# Mutations at the interface between a minibinder and a bacterial MOSC domain-containing protein

The binder covers a surface of β-strands and adjoining loops on a bacterial MOSC domain-containing protein. This surface offers a strand edge with backbone groups free for hydrogen bonding, a nonpolar patch of valine and leucine, and a border of amide and charged side chains. The starting design, a 64-residue minibinder, meets it mainly through its own strands.

Target sequence (possibly one domain of the protein): MGATVKHRSRVRRDPTQPNLRQVHLIHAELHDELRSRGFDVAAGDMGENVTTRGVDLLALPAGARLHVGGDAVVELTGLRNPCKQLDGLQQGLMGAVIDRDESGRLIRKAGVMAVVVASGELRAGDAIRVELPARPQRALEPV

Starting binder sequence: QEIEVTPEIERQAKEALREKNPNARYLYARAYLHGEDTIVVLVYYKDAKGEPALRLALLPWRRR

This is the structural model for those sequences.
């Protein structure tokens, strides 16, 4: 990517970069929250490949690895940006997965993206073990 | 980058699935560039109990 007009940084996705969005994970606690607010959502409805429970995915640092079942490993790369296609599923759903913190910063709740680092099976009920990355750790950002 | 699941990729996905899950029923696959000479294929299937499952398969890939 070239000059400042195309932005002096590589904040935007560069077509030569590796794909950082292979697996979309959402924790089922989001579905519980959304259902309590009147939305009708279940595992997979928002397009995610994997629905977890008992892991606060949004709080994990970038580079955290999830060991699922016996062999599979994925590595978190960023937050999933919600898109307006969610409103096509149910009106207001895109807005429901966005919050703001006390300082007005956007909180994206539509799950996380990951890349595969080891082959394996993902089955319902598989245990998940979290492996944190080396310090310094950084929060997930939209990818 | 998500890439098209060609017949060759689908064959490899079915082989990868069957190798570890001989009684699984293949549904479909999605594929992504992973490294210089690899792809990752997400293989959606029904396991022997009929439950939905997913195999993450890292496969060699040759540019043509």
């Amino acid at each position: 990517m070239g000059a400042t007009v195309k932005h002096r940084s590589r904040v935007r996705r560069d077509p030569t970069q590796p794909n950082l969005r292979q697996v979309h994970l959402i924790h089922a606690e989001l579905h519980d929250e959304l259902r309590s607010r009147g939305f009708d959502v279940a595992a997979g409805d928002m397009g995610e490949n994997v629905t977890t429970r008992g892991v606060d995915l949004l709080a994990l640092p970038a580079g955290a690895r999830l060991h699922v079942g016996g062999d599979a490993v994925v590595e978190l790369t960023g937050l999933r940006n919600p898109c307006k296609q969610l409103d096509g599923l149910q009106q207001g759903l895109m807005g429901a997965v966005i919050d703001r913190d006390e300082s007005g910063r956007l909180i994206r709740k539509a799950g996380v993206m990951a890349v595969v680092v080891a082959s394996g099976e993902l089955r319902a009920g598989d245990a998940i073990r979290v492996e944190l990355p080396a310090r310094p750790q950084r929060a997930l950002e939209p990818v | 980058q998500e890439i098209e699941v060609t017949p060759e990729i689908e064959r490899q996905a079915k082989e990868a699935l069957r190798e570890k899950n001989p009684n699984a029923r293949y549904l479909y696959a999605r594929a992504y560039l992973h490294g210089e000479d690899t792809i990752v294929v997400l293989v959606y299937y029904k396991d022997a109990k009929g439950e939905p499952a997913l195999r993450l398969a890292l496969l060699p890939w040759r540019r043509r």

All structures and outcomes below are computed rather than measured, and real binding may differ. Each variant is made from, and compared with, the best design so far, called the incumbent.

## 1. Tyr32Asp and Leu56Tyr

Binder Tyr32, on the first strand, rests against target Gln22. Binder Leu56, on the third, contacts target Val116 and Leu122 and pairs its backbone with Gly120. When introduced together, Tyr32Asp and Leu56Tyr greatly impair predicted binding, and the starting design remains the incumbent.

The variant cannot be placed reliably on the target. Tyrosine may be too large for the nonpolar patch, but this pair does not separate that effect from the loss of the ring at position 32.

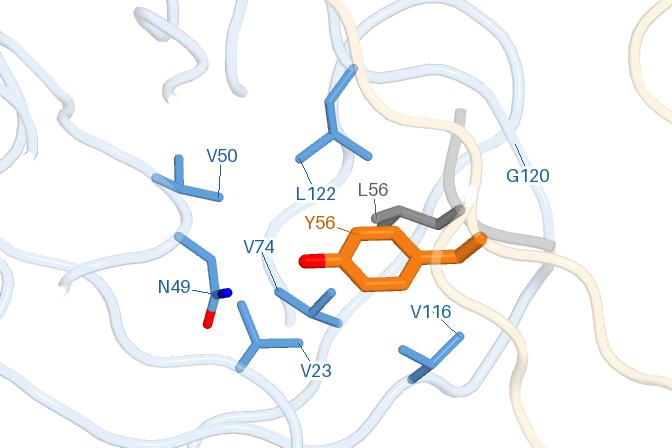
Leu56Tyr, with the old side chain in gray, the new one in orange and target residues, including Val116, Gly120 and Leu122, in blue. These views use one predicted model apiece and draw its polar contacts as dashes; only those that persist from model to model count as bonds in the text.

## 2. Leu54Phe

Binder Leu54, on the third strand, meets target Leu122 through both side-chain packing and a backbone hydrogen bond. Modelled against the target, Leu54Phe shows a large loss in affinity and is discarded.

Phe54 keeps these interactions and also reaches target Asn49 and Val50, while the backbone of binder Leu56 gains a hydrogen bond to target Ser119. The contacts do not explain the loss, although the ring may be hard to accommodate beside the paired strands.

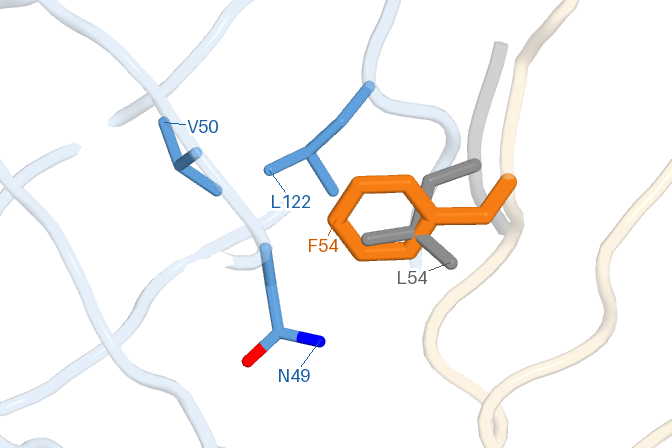
Leu54Phe beside target Asn49, Val50 and Leu122.

## 3. Tyr45Asp

Binder Tyr45, on the second strand, hydrogen-bonds to target Glu121. Tyr45Asp appears strongly detrimental to predicted binding and is not retained.

No dependable binding geometry emerges. A plausible cause is repulsion between the new carboxylate and that of Glu121, perhaps compounded by removal of the aromatic ring.

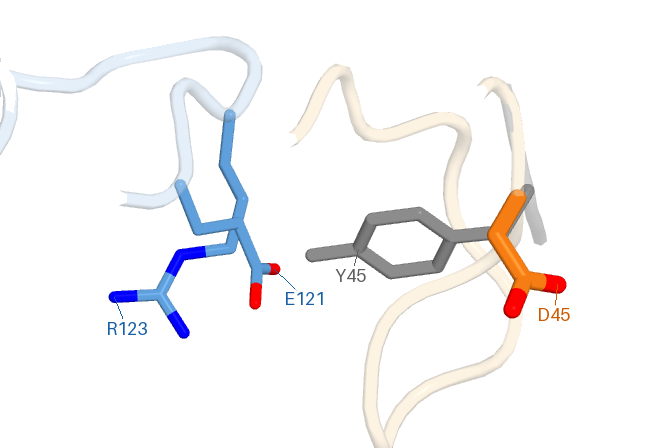
Tyr45Asp near target Glu121 and Arg123.

## 4. Ala53Ser and Leu56Lys

On the binder's third strand, Ala53 only grazes target Leu122 and Arg123, whereas Leu56 sits against Val116 and Leu122. Introducing Ala53Ser and Leu56Lys is predicted to impair binding severely, so the incumbent stands.

The bound arrangement is uncertain. Burying a charged lysine among nonpolar side chains is the likelier problem, though a contribution from the serine cannot be excluded.

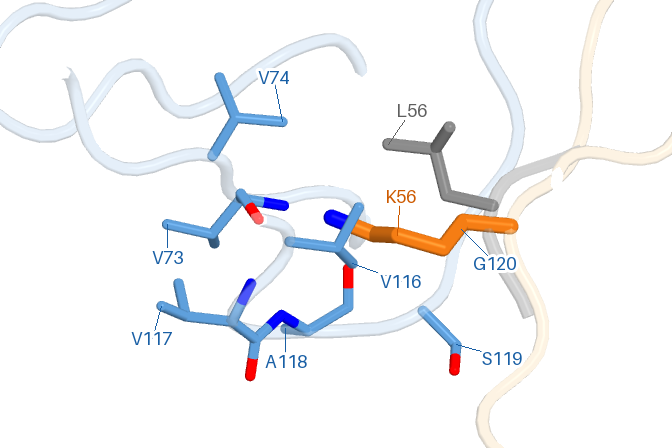
Leu56Lys, with the variant superposed on the earlier design's pose, near target Val74, Val116 and Gly120.

## 5. Tyr32Trp and Tyr45Leu

Binder Tyr32 lies against target Gln22, and binder Tyr45 hydrogen-bonds to target Glu121. The variant carrying Tyr32Trp and Tyr45Leu shows a loss in computed affinity and is set aside.

Trp32 still contacts Gln22, but Leu45 scarcely reaches Glu121. Binder Arg55 also loses its packing and salt bridge with Glu121, and binder Asn21 its hydrogen bond to target Arg123. The thinning of this polar network may account for the result, although neither mutation is tested alone.

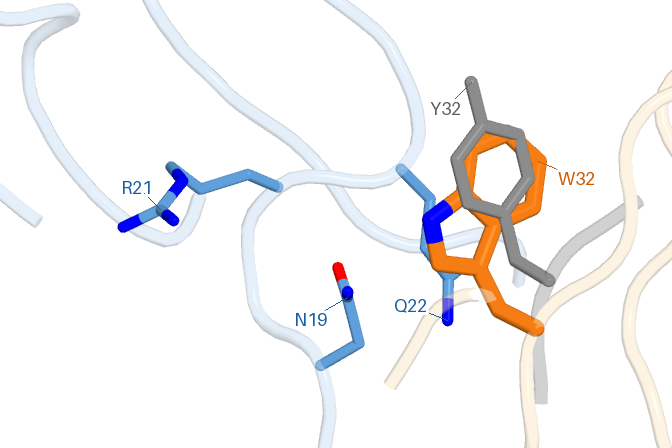
Tyr32Trp beside target Asn19, Arg21 and Gln22.

## 6. Leu56Tyr

Binder Leu56, which covers target Val116 and Leu122, now changes on its own. Leu56Tyr appears highly detrimental to modelled binding and is rejected.

Again the binder has no reliable placement, so this mutation suffices for a loss like that of variant 1. Together with the lysine variant, it suggests that the patch needs a moderately sized, nonpolar side chain.

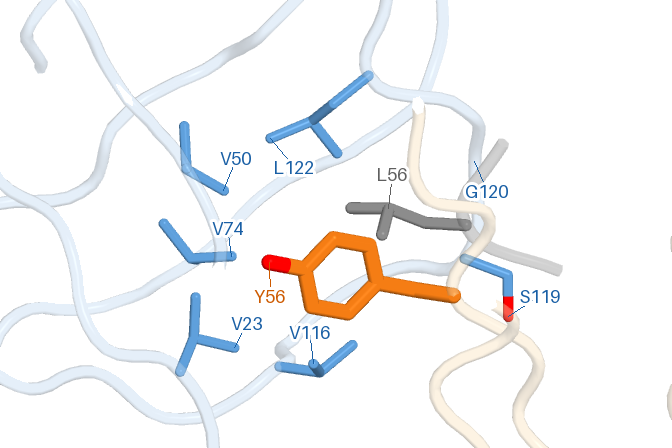
Leu56Tyr among target Val23, Val50, Val74, Val116 and Leu122.

## 7. Leu33Phe and His34Ser

On the binder's first strand, Leu33 lightly brushes target Asn19 and Gln22, and His34 brushes Gln22 and Val116. When introduced together, Leu33Phe and His34Ser have essentially no effect on predicted binding, and neither is carried forward.

Phe33 leans on target Pro15, while Ser34 stays at the fringe of Gln22. Aromatic rings often pack well on proline, but here any benefit seems small or is offset by the serine.

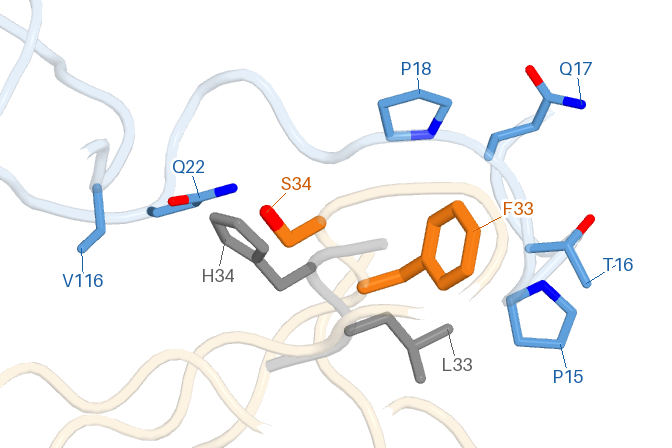
Leu33Phe and His34Ser with the target loop from Pro15 to Pro18, plus Gln22 and Val116.

## 8. Tyr45Phe and Ala53Arg

Binder Tyr45 hydrogen-bonds to target Glu121, and binder Ala53 makes marginal contact with target Leu122 and Arg123. Combining Tyr45Phe with Ala53Arg gives a loss in predicted affinity, leaving the incumbent in place.

Phe45 hardly meets Glu121. Arg53 forms a salt bridge with that glutamate but also presses against the like-charged Arg123, which loses its hydrogen bond to binder Asn21. Repulsion may outweigh the new ion pair, though the two mutations cannot be disentangled here.

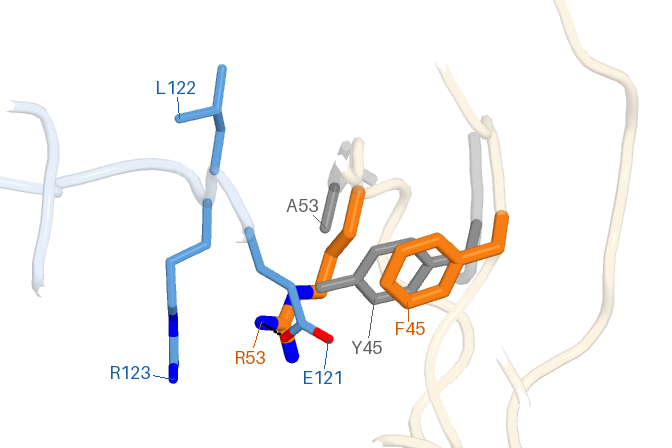
Ala53Arg and Tyr45Phe beside target Glu121, Leu122 and Arg123.

## 9. Ala53Ile

Binder Ala53 is only just within reach of target Leu122 and Arg123. Ala53Ile appears inconsequential for predicted binding and is not adopted.

Ile53 packs against target Glu121 and Arg123. Binder Asp47 gains a salt bridge to Arg123, and binder Leu54 a contact with target Asn49. However, the binder loses the hydrogen bond from its Asn21 to Arg123 and the salt bridge from its Arg55 to Glu121, so gains and losses plausibly cancel.

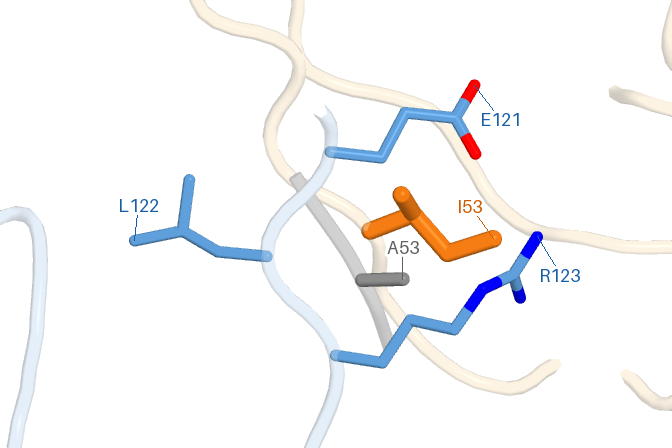
Ala53Ile next to target Glu121, Leu122 and Arg123.

## 10. Leu42Phe and Leu54Ile

Binder Leu42, on the second strand, contacts target Asn49, while binder Leu54 packs and pairs with target Leu122. Introducing Leu42Phe and Leu54Ile leaves expected binding about the same, and the incumbent is kept.

Phe42 extends to target Gln22 and Val23 as well as Asn49, and Ile54 preserves the leucine's interactions. Binder Asn21 gains packing with target Glu121, but binder Tyr32 and Tyr45 lose their respective interactions with Gln22 and Glu121. In this pairing at least, position 54 seems to tolerate another aliphatic residue of leucine's size.

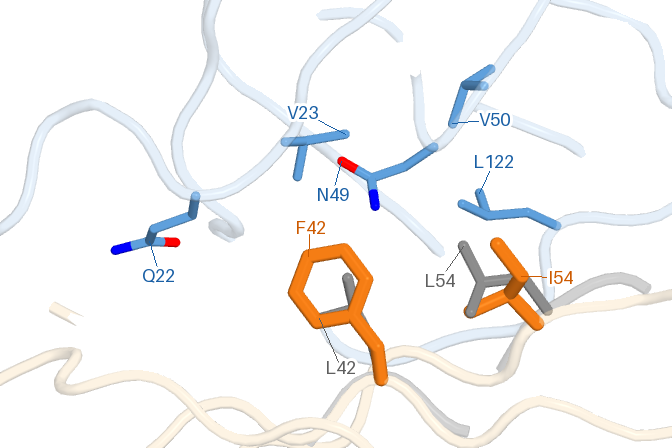
Leu54Ile and Leu42Phe with target Gln22, Val23, Asn49, Val50 and Leu122.

## 11. Val40Ala

Binder Val40, on the second strand, touches target Gln22 and Val116. Modelled against the target, Val40Ala shows a gain in affinity and becomes the incumbent.

Ala40 retains only the Val116 contact, and binder Leu58 loses its packing against target Ala118. In exchange, binder Tyr32 reaches target Asn19, and the backbone of binder Leu33 hydrogen-bonds to Gln22. The smaller side chain probably lets the first strand settle against the target.

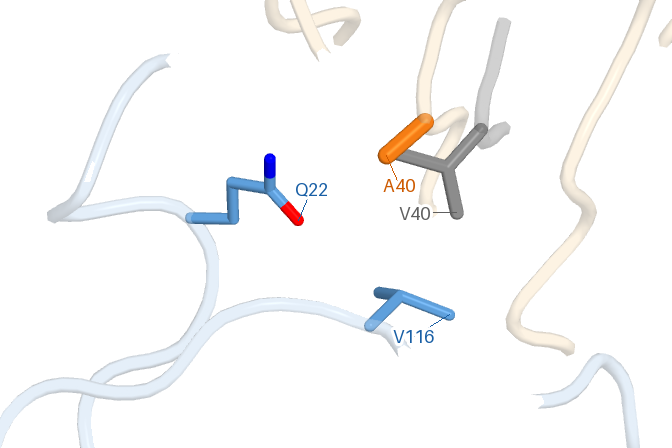
Val40Ala near target Gln22 and Val116.

## 12. His34Arg and Ala53Arg

In the new incumbent, binder His34 hydrogen-bonds to target Gln22, and binder Ala53 still skims target Leu122 and Arg123. His34Arg with Ala53Arg appears severely detrimental to computed binding, and both are dropped.

The predicted complex is too uncertain to assign contacts. Arg34 may be too long to preserve the bond to Gln22, and Arg53 may again face repulsion from Arg123.

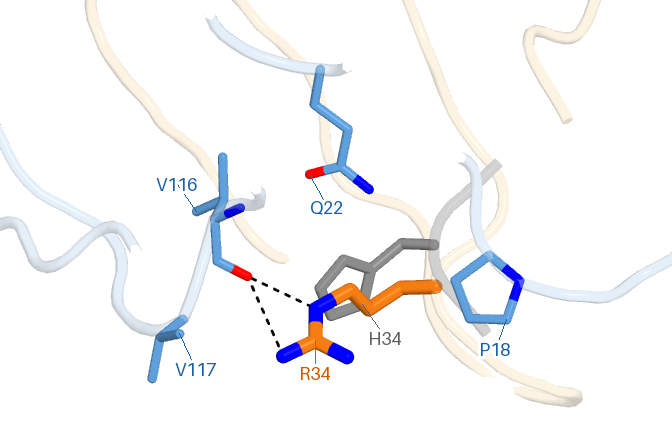
His34Arg near target Pro18, Gln22, Val116 and Val117.

## 13. Tyr32Phe

Binder Tyr32 now lies against both Asn19 and Gln22 of the target. When introduced into this binder, Tyr32Phe has no appreciable effect on predicted binding, and the incumbent is unchanged.

Phe32 keeps the packing with Gln22 but not with Asn19. The tyrosine hydroxyl therefore seems to contribute little.

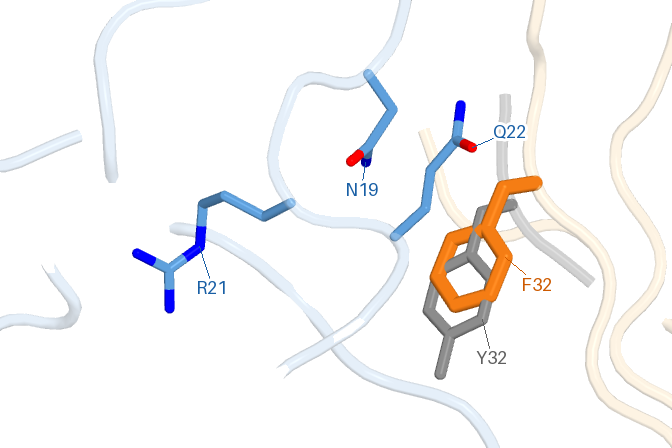
Tyr32Phe beside target Asn19, Arg21 and Gln22.

## 14. Tyr32Phe and Ala57Gln

Binder Tyr32 contacts target Asn19 and Gln22, while binder Ala57, on the third strand, grazes target Ser119. Pairing Tyr32Phe with Ala57Gln yields a gain in predicted affinity, and both join Val40Ala in the incumbent.

Phe32 contacts Asn19 and Gln22, and Gln57 still only grazes Ser119. Binder Asn21 and Arg55 gain packing with target Glu121 and Gly120, respectively, while binder Tyr45 loses its hydrogen bond to Glu121. Because Tyr32Phe alone is neutral, the gain points to Ala57Gln, at least alongside Phe32. The glutamine's own contacts do not explain it, so the effect may be indirect.

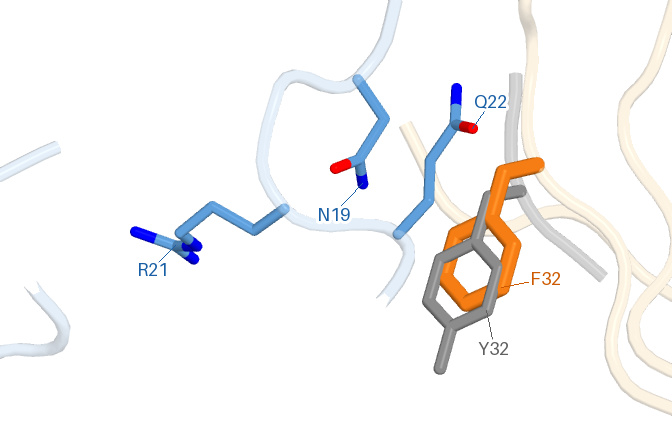
Tyr32Phe in this variant, with target Asn19, Arg21 and Gln22.

## 15. Phe32Asn and Tyr45Phe

Binder Phe32 rests on target Asn19 and Gln22, and binder Tyr45 now makes only glancing contact with target Glu121 and Arg123. Phe32Asn with Tyr45Phe appears beneficial to modelled binding, and this variant becomes the incumbent.

Asn32 preserves the packing and adds a hydrogen bond to Asn19. Phe45 lies against Glu121, and binder Leu42 regains contact with target Asn49. An amide plausibly suits the polar surroundings of position 32, while position 45 has no hydrogen bond to the target left to lose, unlike in variant 8. Neither mutation can be credited alone.

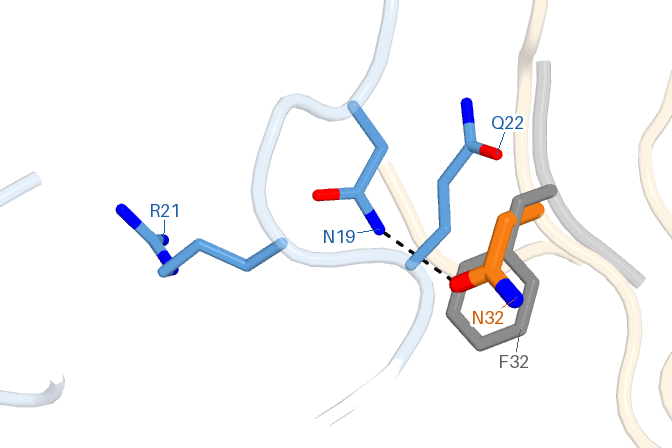
Phe32Asn beside target Asn19, Arg21 and Gln22.

## 16. Asp47Glu

Binder Asp47, on the second strand, scarcely reaches target Arg123. When introduced, Asp47Glu leaves predicted binding essentially unchanged and is not kept.

The longer Glu47 packs against Arg123 and forms a salt bridge with it. The costs of shedding water and ordering flexible side chains may offset the attraction.

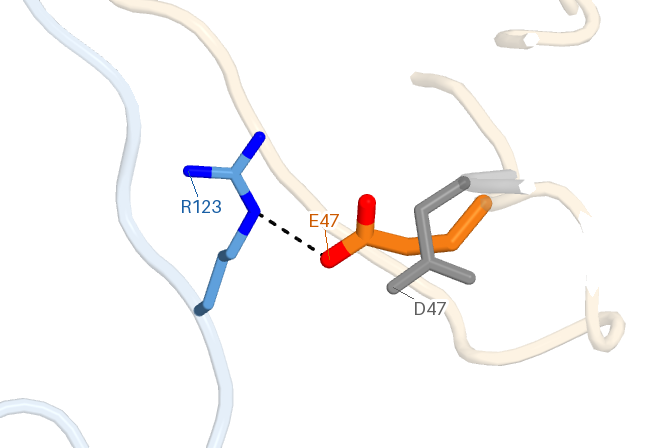
Asp47Glu and target Arg123, with the earlier binder superposed on the new pose.

## The final design and what the predictions favor

The best design is variant 15, which carries Tyr32Asn, Val40Ala, Tyr45Phe and Ala57Gln relative to the start. Its predicted binding is far better than that of the starting design, and its interface is modelled with confidence.

Final binder sequence: QEIEVTPEIERQAKEALREKNPNARYLYARANLHGEDTIAVLVYFKDAKGEPALRLQLLPWRRR

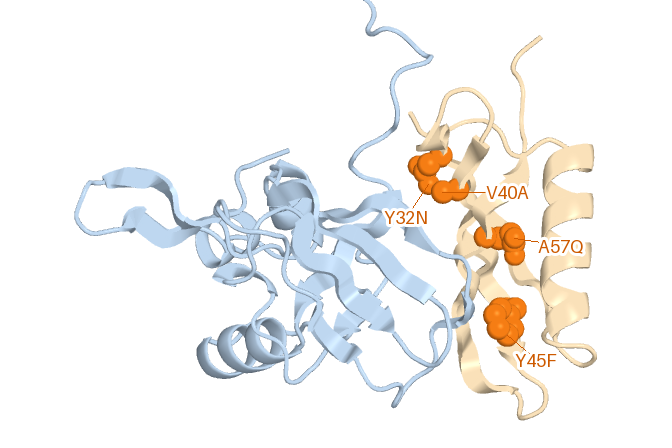
The whole final complex, with the target in pale blue, the binder in pale orange and side chains that differ from the start as orange spheres.

The predictions favor a binder whose third strand pairs with the target's strand edge, the backbones of binder residues 54, 56 and 58 bonding to target Leu122, Gly120 and Ser119. Aliphatic side chains suit these positions, with Leu56 covering target Val116 and Leu122, and Leu58 adding to the contact with Val116. Alanine is preferred to valine at binder position 40, apparently leaving room for binder Asn32, His34 and the Leu33 backbone to hydrogen-bond with target Asn19 and Gln22.

Around this core, binder Leu42 and Tyr44 engage target Asn49, while binder Asn21, Arg55 and an aromatic ring at position 45 surround target Glu121. Glutamine is favored at binder position 57 despite little direct contact.

The predictions argue against phenylalanine at binder position 54, tyrosine at 56 and aspartate at 45. Lysine at 56 and arginine at 34 or 53 are also suspect, although they occur only in paired mutations. Added contacts or salt bridges do not reliably raise predicted affinity, and this surface seems chiefly to reward side chains sized to let the backbones meet.